# Reshaping an antibody against a STAS domain

The target is the sulfate transporter/antisigma-factor antagonist STAS from Bacillota: MLNIKTERQKGKISFSLSGQFDMGTADILEDAVENEDLTGVQSIAFVLSKLEFIDSTGIGELIKYYRKFAGQGITMELINENPEIEEVLELIGVREIMAEN

The starting binder is an antibody Fv: VH: DVQLQESGPSLVKPSQTLSLTCSVTGDSISRKLWSWIRKFPGNRLEYMGYVYYDGRTYYNPSLKSRISITRDTSKNQYYLDLNSVTTEDTATYYCANGGLQYWGQGTLVTVSA VL: DIVLTQSPATLSVTPGNSVSLSCRASQSVLILLHWYQQKSHESPRLLIKAADTRASGIPSRFSGSGSGTDFTLSINSVETEDFGMYFCQQMASPPLTFGGGTKLEIK

The site is mostly helical. One stretch of the target runs from Ser56 through Ile63 to Arg67, and another from Pro83 to Glu100, where hydrophobic Leu91, Ile92 and Ile97 sit among glutamates. Binder residues are marked VH or VL, unmarked residues are the target's, and numbering is sequential along each chain.

Every structure and effect here is computed, not measured. Each candidate builds on the current lead, initially the starting Fv, which has no reliably predicted placement on the target.

## The CDR loops of VH and VL

Would I regret ordering serine in place of VH Arg56, with isoleucine in place of VL Leu32? Not really: predicted binding is about unchanged. One change removes a charge from CDR-H2 and the other moves a branch point in CDR-L1, but the placement remains uncertain and the lead stays.

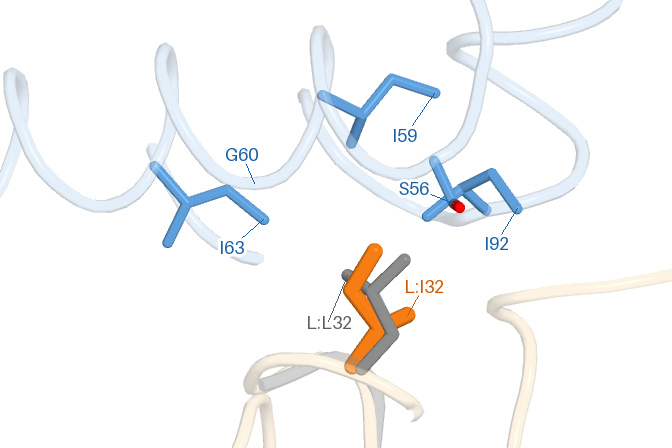
Isoleucine in place of VL Leu32 near Ser56, Ile59 and Ile92, with the old side chain gray, the new one orange and target residues blue. These views use one predicted model apiece and draw its polar contacts as dashes; some don't hold up in repeat predictions, and the text doesn't count them.

How does tyrosine in place of VH Leu33, with valine in place of VL His34, compare with the current lead? It probably underperforms. CDR-H1 gains a bulky ring and CDR-L1 loses a hydrogen-bonding group, though there are no dependable contacts to explain the drop.

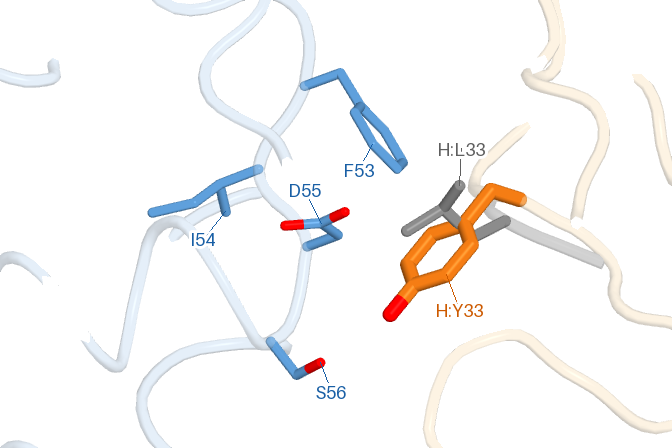
Tyrosine in place of VH Leu33 near Phe53, Ile54 and Asp55, with the old binder laid onto the new pose.

Would aspartate in place of VH Leu33 and arginine in place of VL Ala51 strengthen the grip? No, the predicted grip weakens. Both put charge where a nonpolar side chain was, in CDR-H1 and CDR-L2, and the Fv still finds no convincing position.

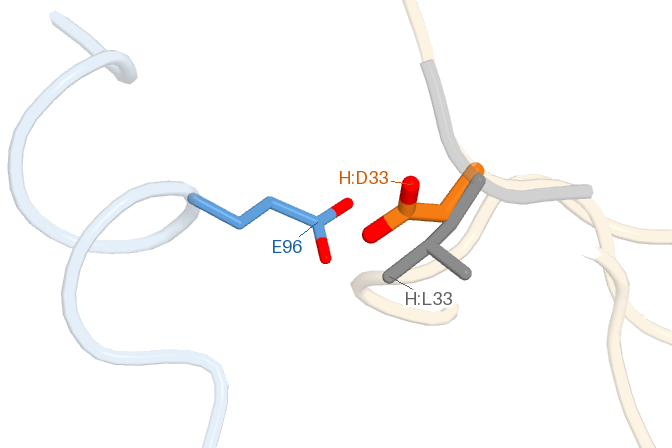
Aspartate in place of VH Leu33 near Glu96, with the old binder laid onto the new pose.

Is it an improvement to put lysine in place of VH Leu33, glutamine in place of VH Tyr53, histidine in place of VH Asn97 and glutamine in place of VL Ala92? No, it is a predicted step backward. Lysine might seem to suit an acidic site, but this candidate yields no trustworthy pairing.

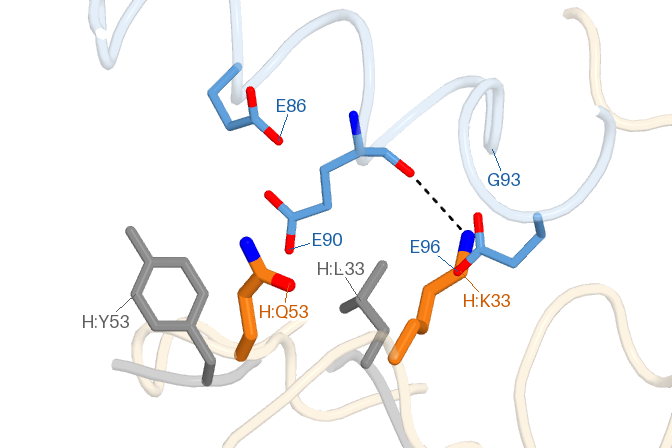
Lysine in place of VH Leu33 and glutamine in place of VH Tyr53 near Glu86, Glu90 and Glu96, with the old binder laid onto the new pose.

What about alanine in place of VH Leu33, serine in place of VH Tyr53, phenylalanine in place of VL Leu32 and leucine in place of VL Met91? Probably not worth it, as binding is predicted to fall. The VH side chains shrink while VL gains a ring, and the docking stays unresolved.

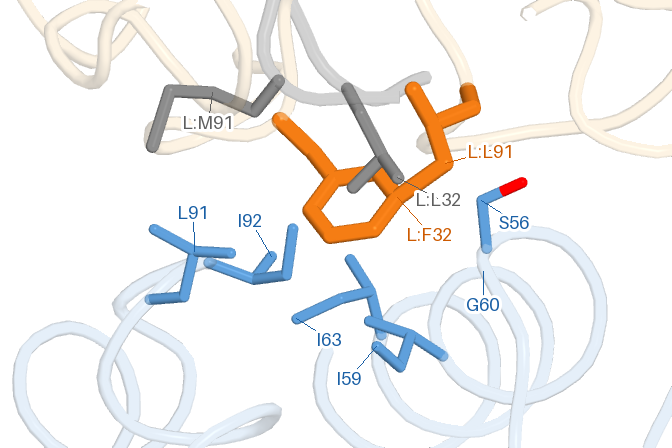
Phenylalanine in place of VL Leu32 and leucine in place of VL Met91 near Ile59, Leu91 and Ile92.

Would I regret arginine in place of VL Ala50, with isoleucine in place of VL Met91? Probably, since predicted binding gets worse. CDR-L2 takes on a long, charged side chain and CDR-L3 a branched one, with no credible interface to show which matters.

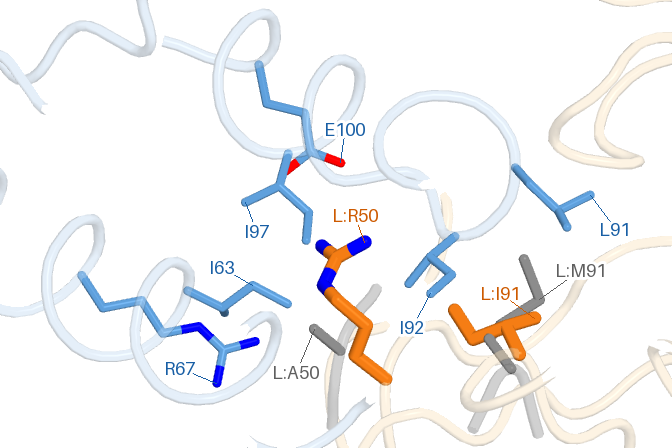
Arginine in place of VL Ala50 and isoleucine in place of VL Met91 near Ile63, Arg67 and Ile92.

How does phenylalanine in place of VH Tyr50, with serine in place of VH Asn97, measure up? It is expected to trail the current lead. CDR-H2 loses a hydroxyl and CDR-H3 an amide, both potential hydrogen-bonding groups, but the placement is too doubtful to confirm a cause.

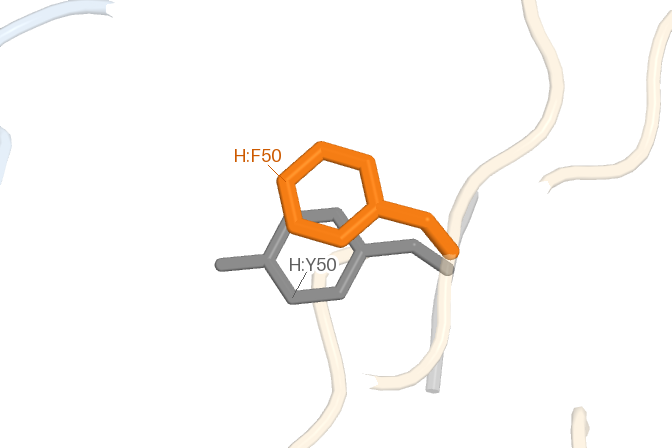
Phenylalanine in place of VH Tyr50, with the old binder laid onto the new pose and no target residue close enough to draw.

Would arginine in place of VH Leu33 and leucine in place of VH Tyr50 tighten the hold? No, the modelled hold loosens. Adding a charge and removing a ring leaves the docking unsettled, so the starting Fv remains the lead.

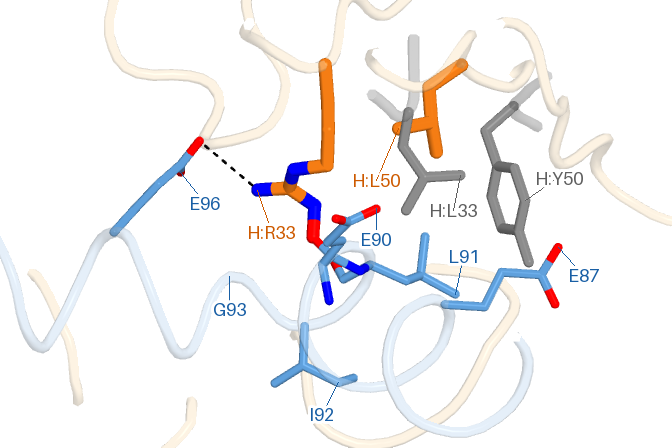
Arginine in place of VH Leu33 and leucine in place of VH Tyr50 near Glu87, Glu90 and Leu91.

## The helix from Pro83 to Ile92 and its neighbors

Is phenylalanine in place of VH Tyr52, with alanine in place of VL Met91, an improvement? Yes, a large predicted one, and it becomes the current lead. The Fv now has a well-defined placement, with VH Phe52 lying against Pro83, Glu86 and Glu87, and VL Ala91 against Ile92. A plain ring suits proline and the carbon stems of glutamates, while the small alanine may let the helix approach more closely. The changes arrive together, so they share the credit.

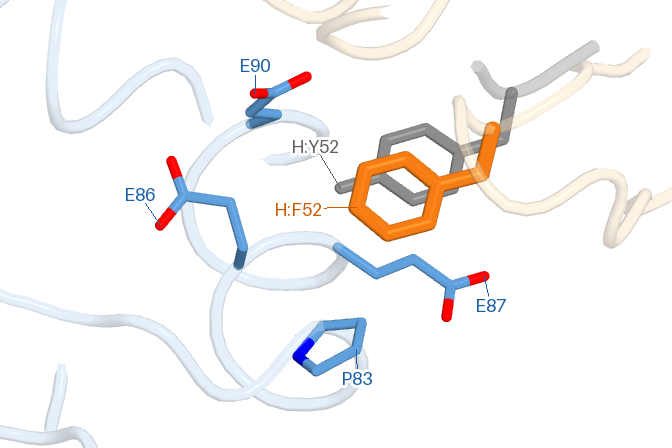
Phenylalanine in place of VH Tyr52 near Pro83, Glu86, Glu87 and Glu90.

Is glutamate in place of VL Asp52, with leucine in place of VL Pro94, worth having? Probably, yes: a gain in binding is predicted, and both carry forward. The longer acid keeps the salt bridge to Arg67 and also rests against that side chain. In CDR-L3, leucine reaches Leu91 where proline had no steady partner, and VL Ile31 now meets Gly60. The added packing plausibly explains the gain.

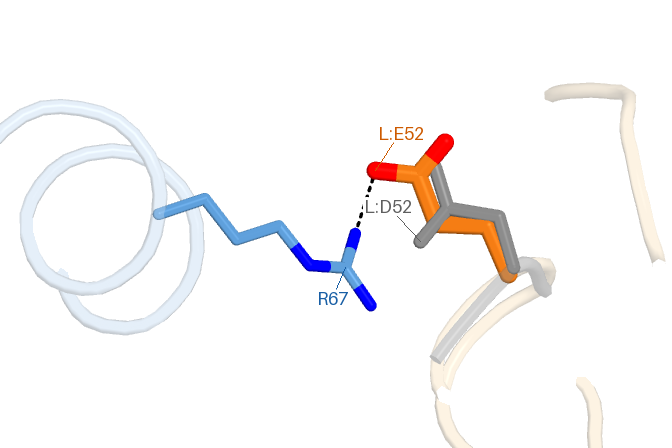
Glutamate in place of VL Asp52 near Arg67.

Would I regret alanine in place of VH Gly99, with isoleucine in place of VL Leu96? Not really: computed binding holds level, and the lead stays. Alanine keeps glycine's backbone hydrogen bond to the Glu90 backbone and adds contact with Glu96, while isoleucine covers Leu91 as leucine did. VH Arg56 loses its salt bridge to Glu84, which may cancel any benefit.

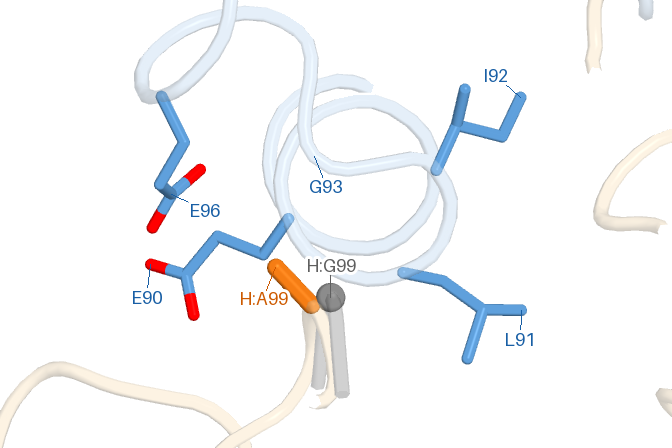
Alanine in place of VH Gly99 near Glu90, Gly93 and Glu96.

How does serine in place of VH Lys32, with isoleucine in place of VH Leu33, compare with the current lead? It probably underperforms. Serine trades lysine's packing on Glu90 for a hydrogen bond. Isoleucine keeps leucine's contacts with Glu87, Glu90 and Leu91, including the backbone hydrogen bond to Glu90. The cost may lie further away, where VH Arg56 loses its hydrogen bond to the Pro83 backbone and its salt bridge to Glu84.

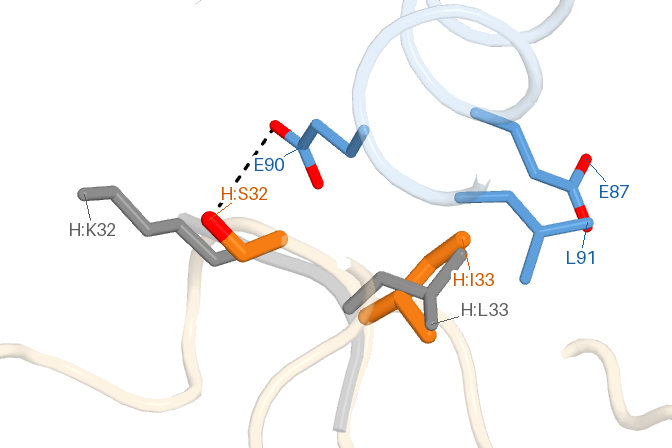
Serine in place of VH Lys32 and isoleucine in place of VH Leu33 near Glu87, Glu90 and Leu91.

## The surfaces around Arg67, Glu90 and Glu96

Would glycine in place of VH Lys32 and serine in place of VL Thr53 strengthen the grip? Yes, predicted binding strengthens, and this becomes the current lead. Glycine only grazes Glu90, while serine keeps threonine's hydrogen bond to Arg67 but gives up contact with Glu100. VH Leu33 also stops packing against Glu87, and VH Arg56 against Glu84. These losses do not explain the gain, though glycine's flexibility might help CDR-H1 settle.

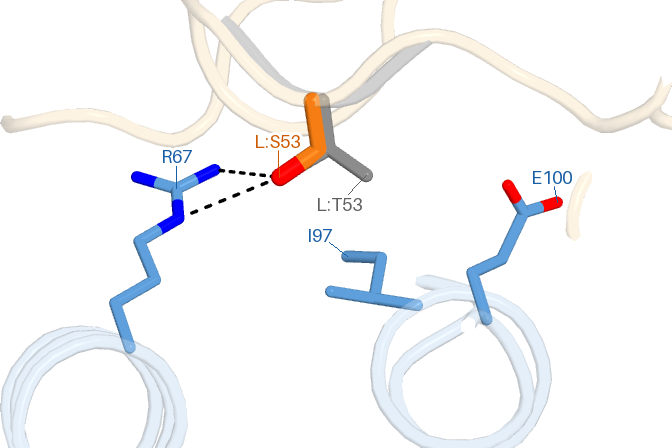
Serine in place of VL Thr53 near Arg67, Ile97 and Glu100.

Is it an improvement to put valine in place of VH Gly32, methionine in place of VL Leu30, asparagine in place of VL His34 and threonine in place of VL Ala50? No, it is a large predicted step backward. Valine restores packing on Glu90, but methionine only brushes Ser56 and Thr57, where leucine packed. Threonine keeps the backbone hydrogen bond to Arg67 and adds another, while trading contact with Ile63 for Ile97.

Asparagine loses histidine's hydrogen bond to the Ile92 backbone, and VL Ala91 loses touch with Ile92 too. VL Lys49 shifts its hydrogen bond from the backbone of Glu96 to that of Ile92. Disturbed seating around Ile92 is a plausible cause, although no single change can be blamed.

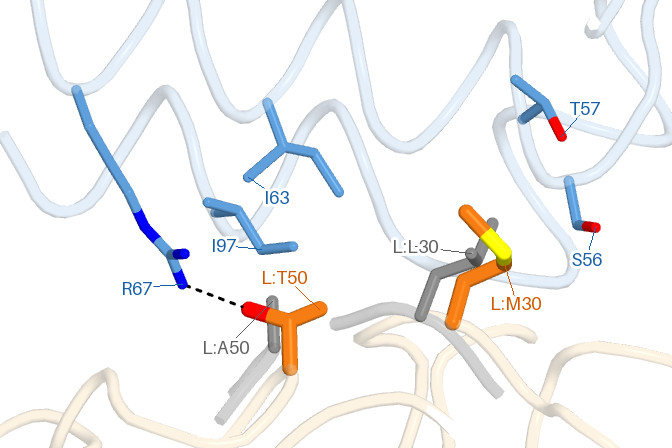
Threonine in place of VL Ala50 and methionine in place of VL Leu30 near Ser56, Thr57, Ile63, Arg67 and Ile97.

What about valine in place of VH Ile29, threonine in place of VH Asp54, serine in place of VH Gln101 and glycine in place of VL Leu30? Probably worth it: binding is predicted to rise, and all four carry forward. In CDR-H3, serine hydrogen-bonds to Glu96 where glutamine simply packed, and elsewhere VH Arg56 gains packing on Glu87. Threonine skims Pro83 as aspartate did, but removes a negative charge near an acidic helix, which may help. VH position 29 has no steady contact either way, and glycine gives up Ser56 and Thr57, so those contacts look dispensable.

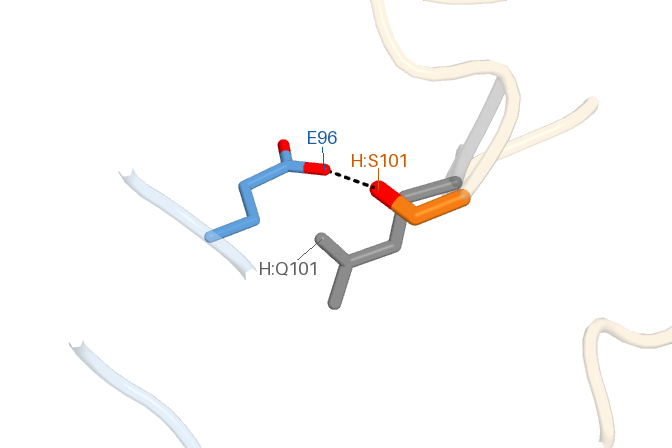
Serine in place of VH Gln101 near Glu96.

## The rim and center of the interface

Would I regret histidine in place of VH Tyr53, with aspartate in place of VL Ala55? Not really: predicted binding is roughly the same, and the lead stays. Histidine loses only tyrosine's glancing touch on Pro83. Aspartate brings a negative charge close to Glu100, where alanine had no steady contact, and solvent at the rim may soften that repulsion.

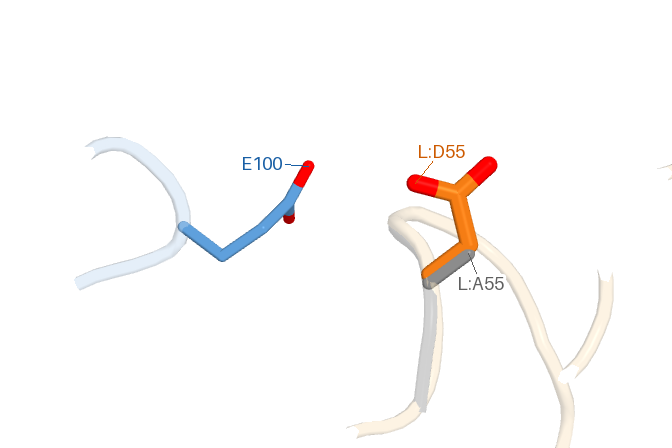
Aspartate in place of VL Ala55 near Glu100.

How does glutamine in place of VH Phe52, with threonine in place of VL Leu32, measure up? It is expected to fall short of the current lead. Glutamine hydrogen-bonds to the Pro83 backbone but gives up the ring's packing across Pro83, Glu86, Glu87 and Glu90. Threonine keeps Ile92 but loses Ser56 and Ile59.

VH Leu33, VH Tyr53 and VH Thr54 pick up packing on the acidic helix, while VH Arg56 loses packing on Glu87, VL Ile31 loses Lys64, and VL Lys49 loses its backbone hydrogen bond to Arg67. The smaller polar side chains seem unable to replace broad nonpolar cover.

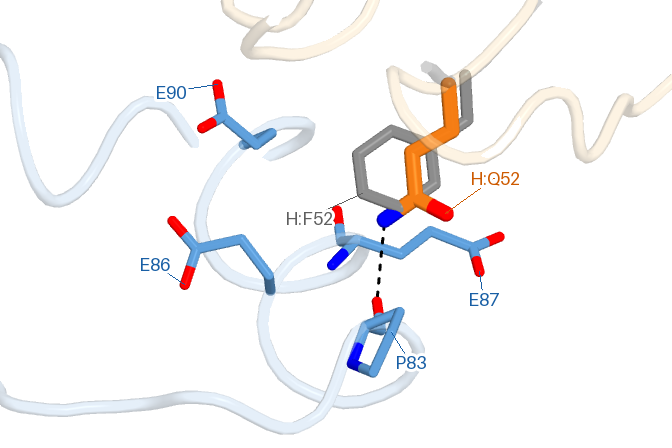
Glutamine in place of VH Phe52 near Pro83, Glu86, Glu87 and Glu90.

Would histidine in place of VH Leu33 and tyrosine in place of VL Ala91 strengthen the grip? No, the predicted grip weakens sharply. Leucine's packing on Glu90 and Leu91 and alanine's on Ile92 give way to an uncertain placement of the whole Fv. The rings may be too bulky for this close-fitting patch.

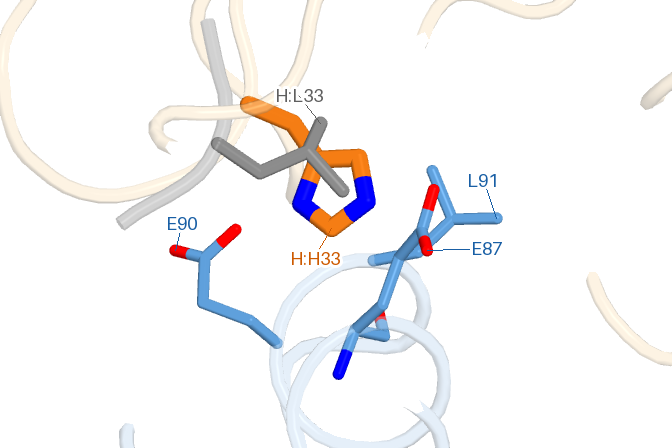
Histidine in place of VH Leu33 near Glu87, Glu90 and Leu91.

## The interface as a whole

The best design is the candidate that introduced VH Val29, VH Thr54, VH Ser101 and VL Gly30. It inherits VH Gly32, VH Phe52, VL Glu52, VL Ser53, VL Ala91 and VL Leu94. Its interface is confidently modelled, and it is predicted to bind far better than the start.

Its sequence is: VH: DVQLQESGPSLVKPSQTLSLTCSVTGDSVSRGLWSWIRKFPGNRLEYMGYVFYTGRTYYNPSLKSRISITRDTSKNQYYLDLNSVTTEDTATYYCANGGLSYWGQGTLVTVSA VL: DIVLTQSPATLSVTPGNSVSLSCRASQSVGILLHWYQQKSHESPRLLIKAAESRASGIPSRFSGSGSGTDFTLSINSVETEDFGMYFCQQAASLPLTFGGGTKLEIK

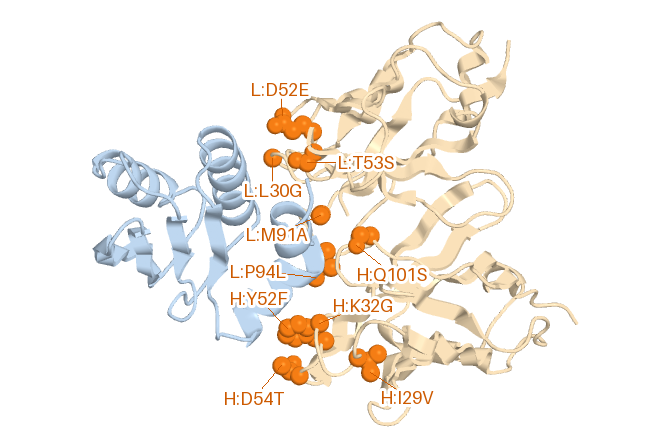
The final complex, with the target pale blue, the binder pale orange and side chains that differ from the start as orange spheres.

The predictions favor close nonpolar packing around Leu91 and Ile92: leucines at VH 33 and at VL 32, 94 and 96, and a small alanine at VL 91. VL His34 adds a hydrogen bond to the Ile92 backbone. They also favor the ring of VH Phe52 along Pro83 to Glu90, with VL Ile31 and VL Ala50 against Ile63.

Around that core, the modelled charges have polar partners. Glu87 pairs with VH Tyr50 and VH Arg56, Glu96 with VH Asn97 and VH Ser101, and Arg67 with VL Glu52 and VL Ser53. VH Gly99 bonds to the Glu90 backbone, and VL Lys49 to the Glu96 backbone.

The predictions argue against bulk at VL 50 or VL 91, small polar replacements for VH Phe52 or VL Leu32, and giving up VH Tyr50 or VL His34. Every candidate that replaces VH Leu33 also fares worse. Since changes always come in groups, these preferences are inferences from combinations rather than verdicts on single residues.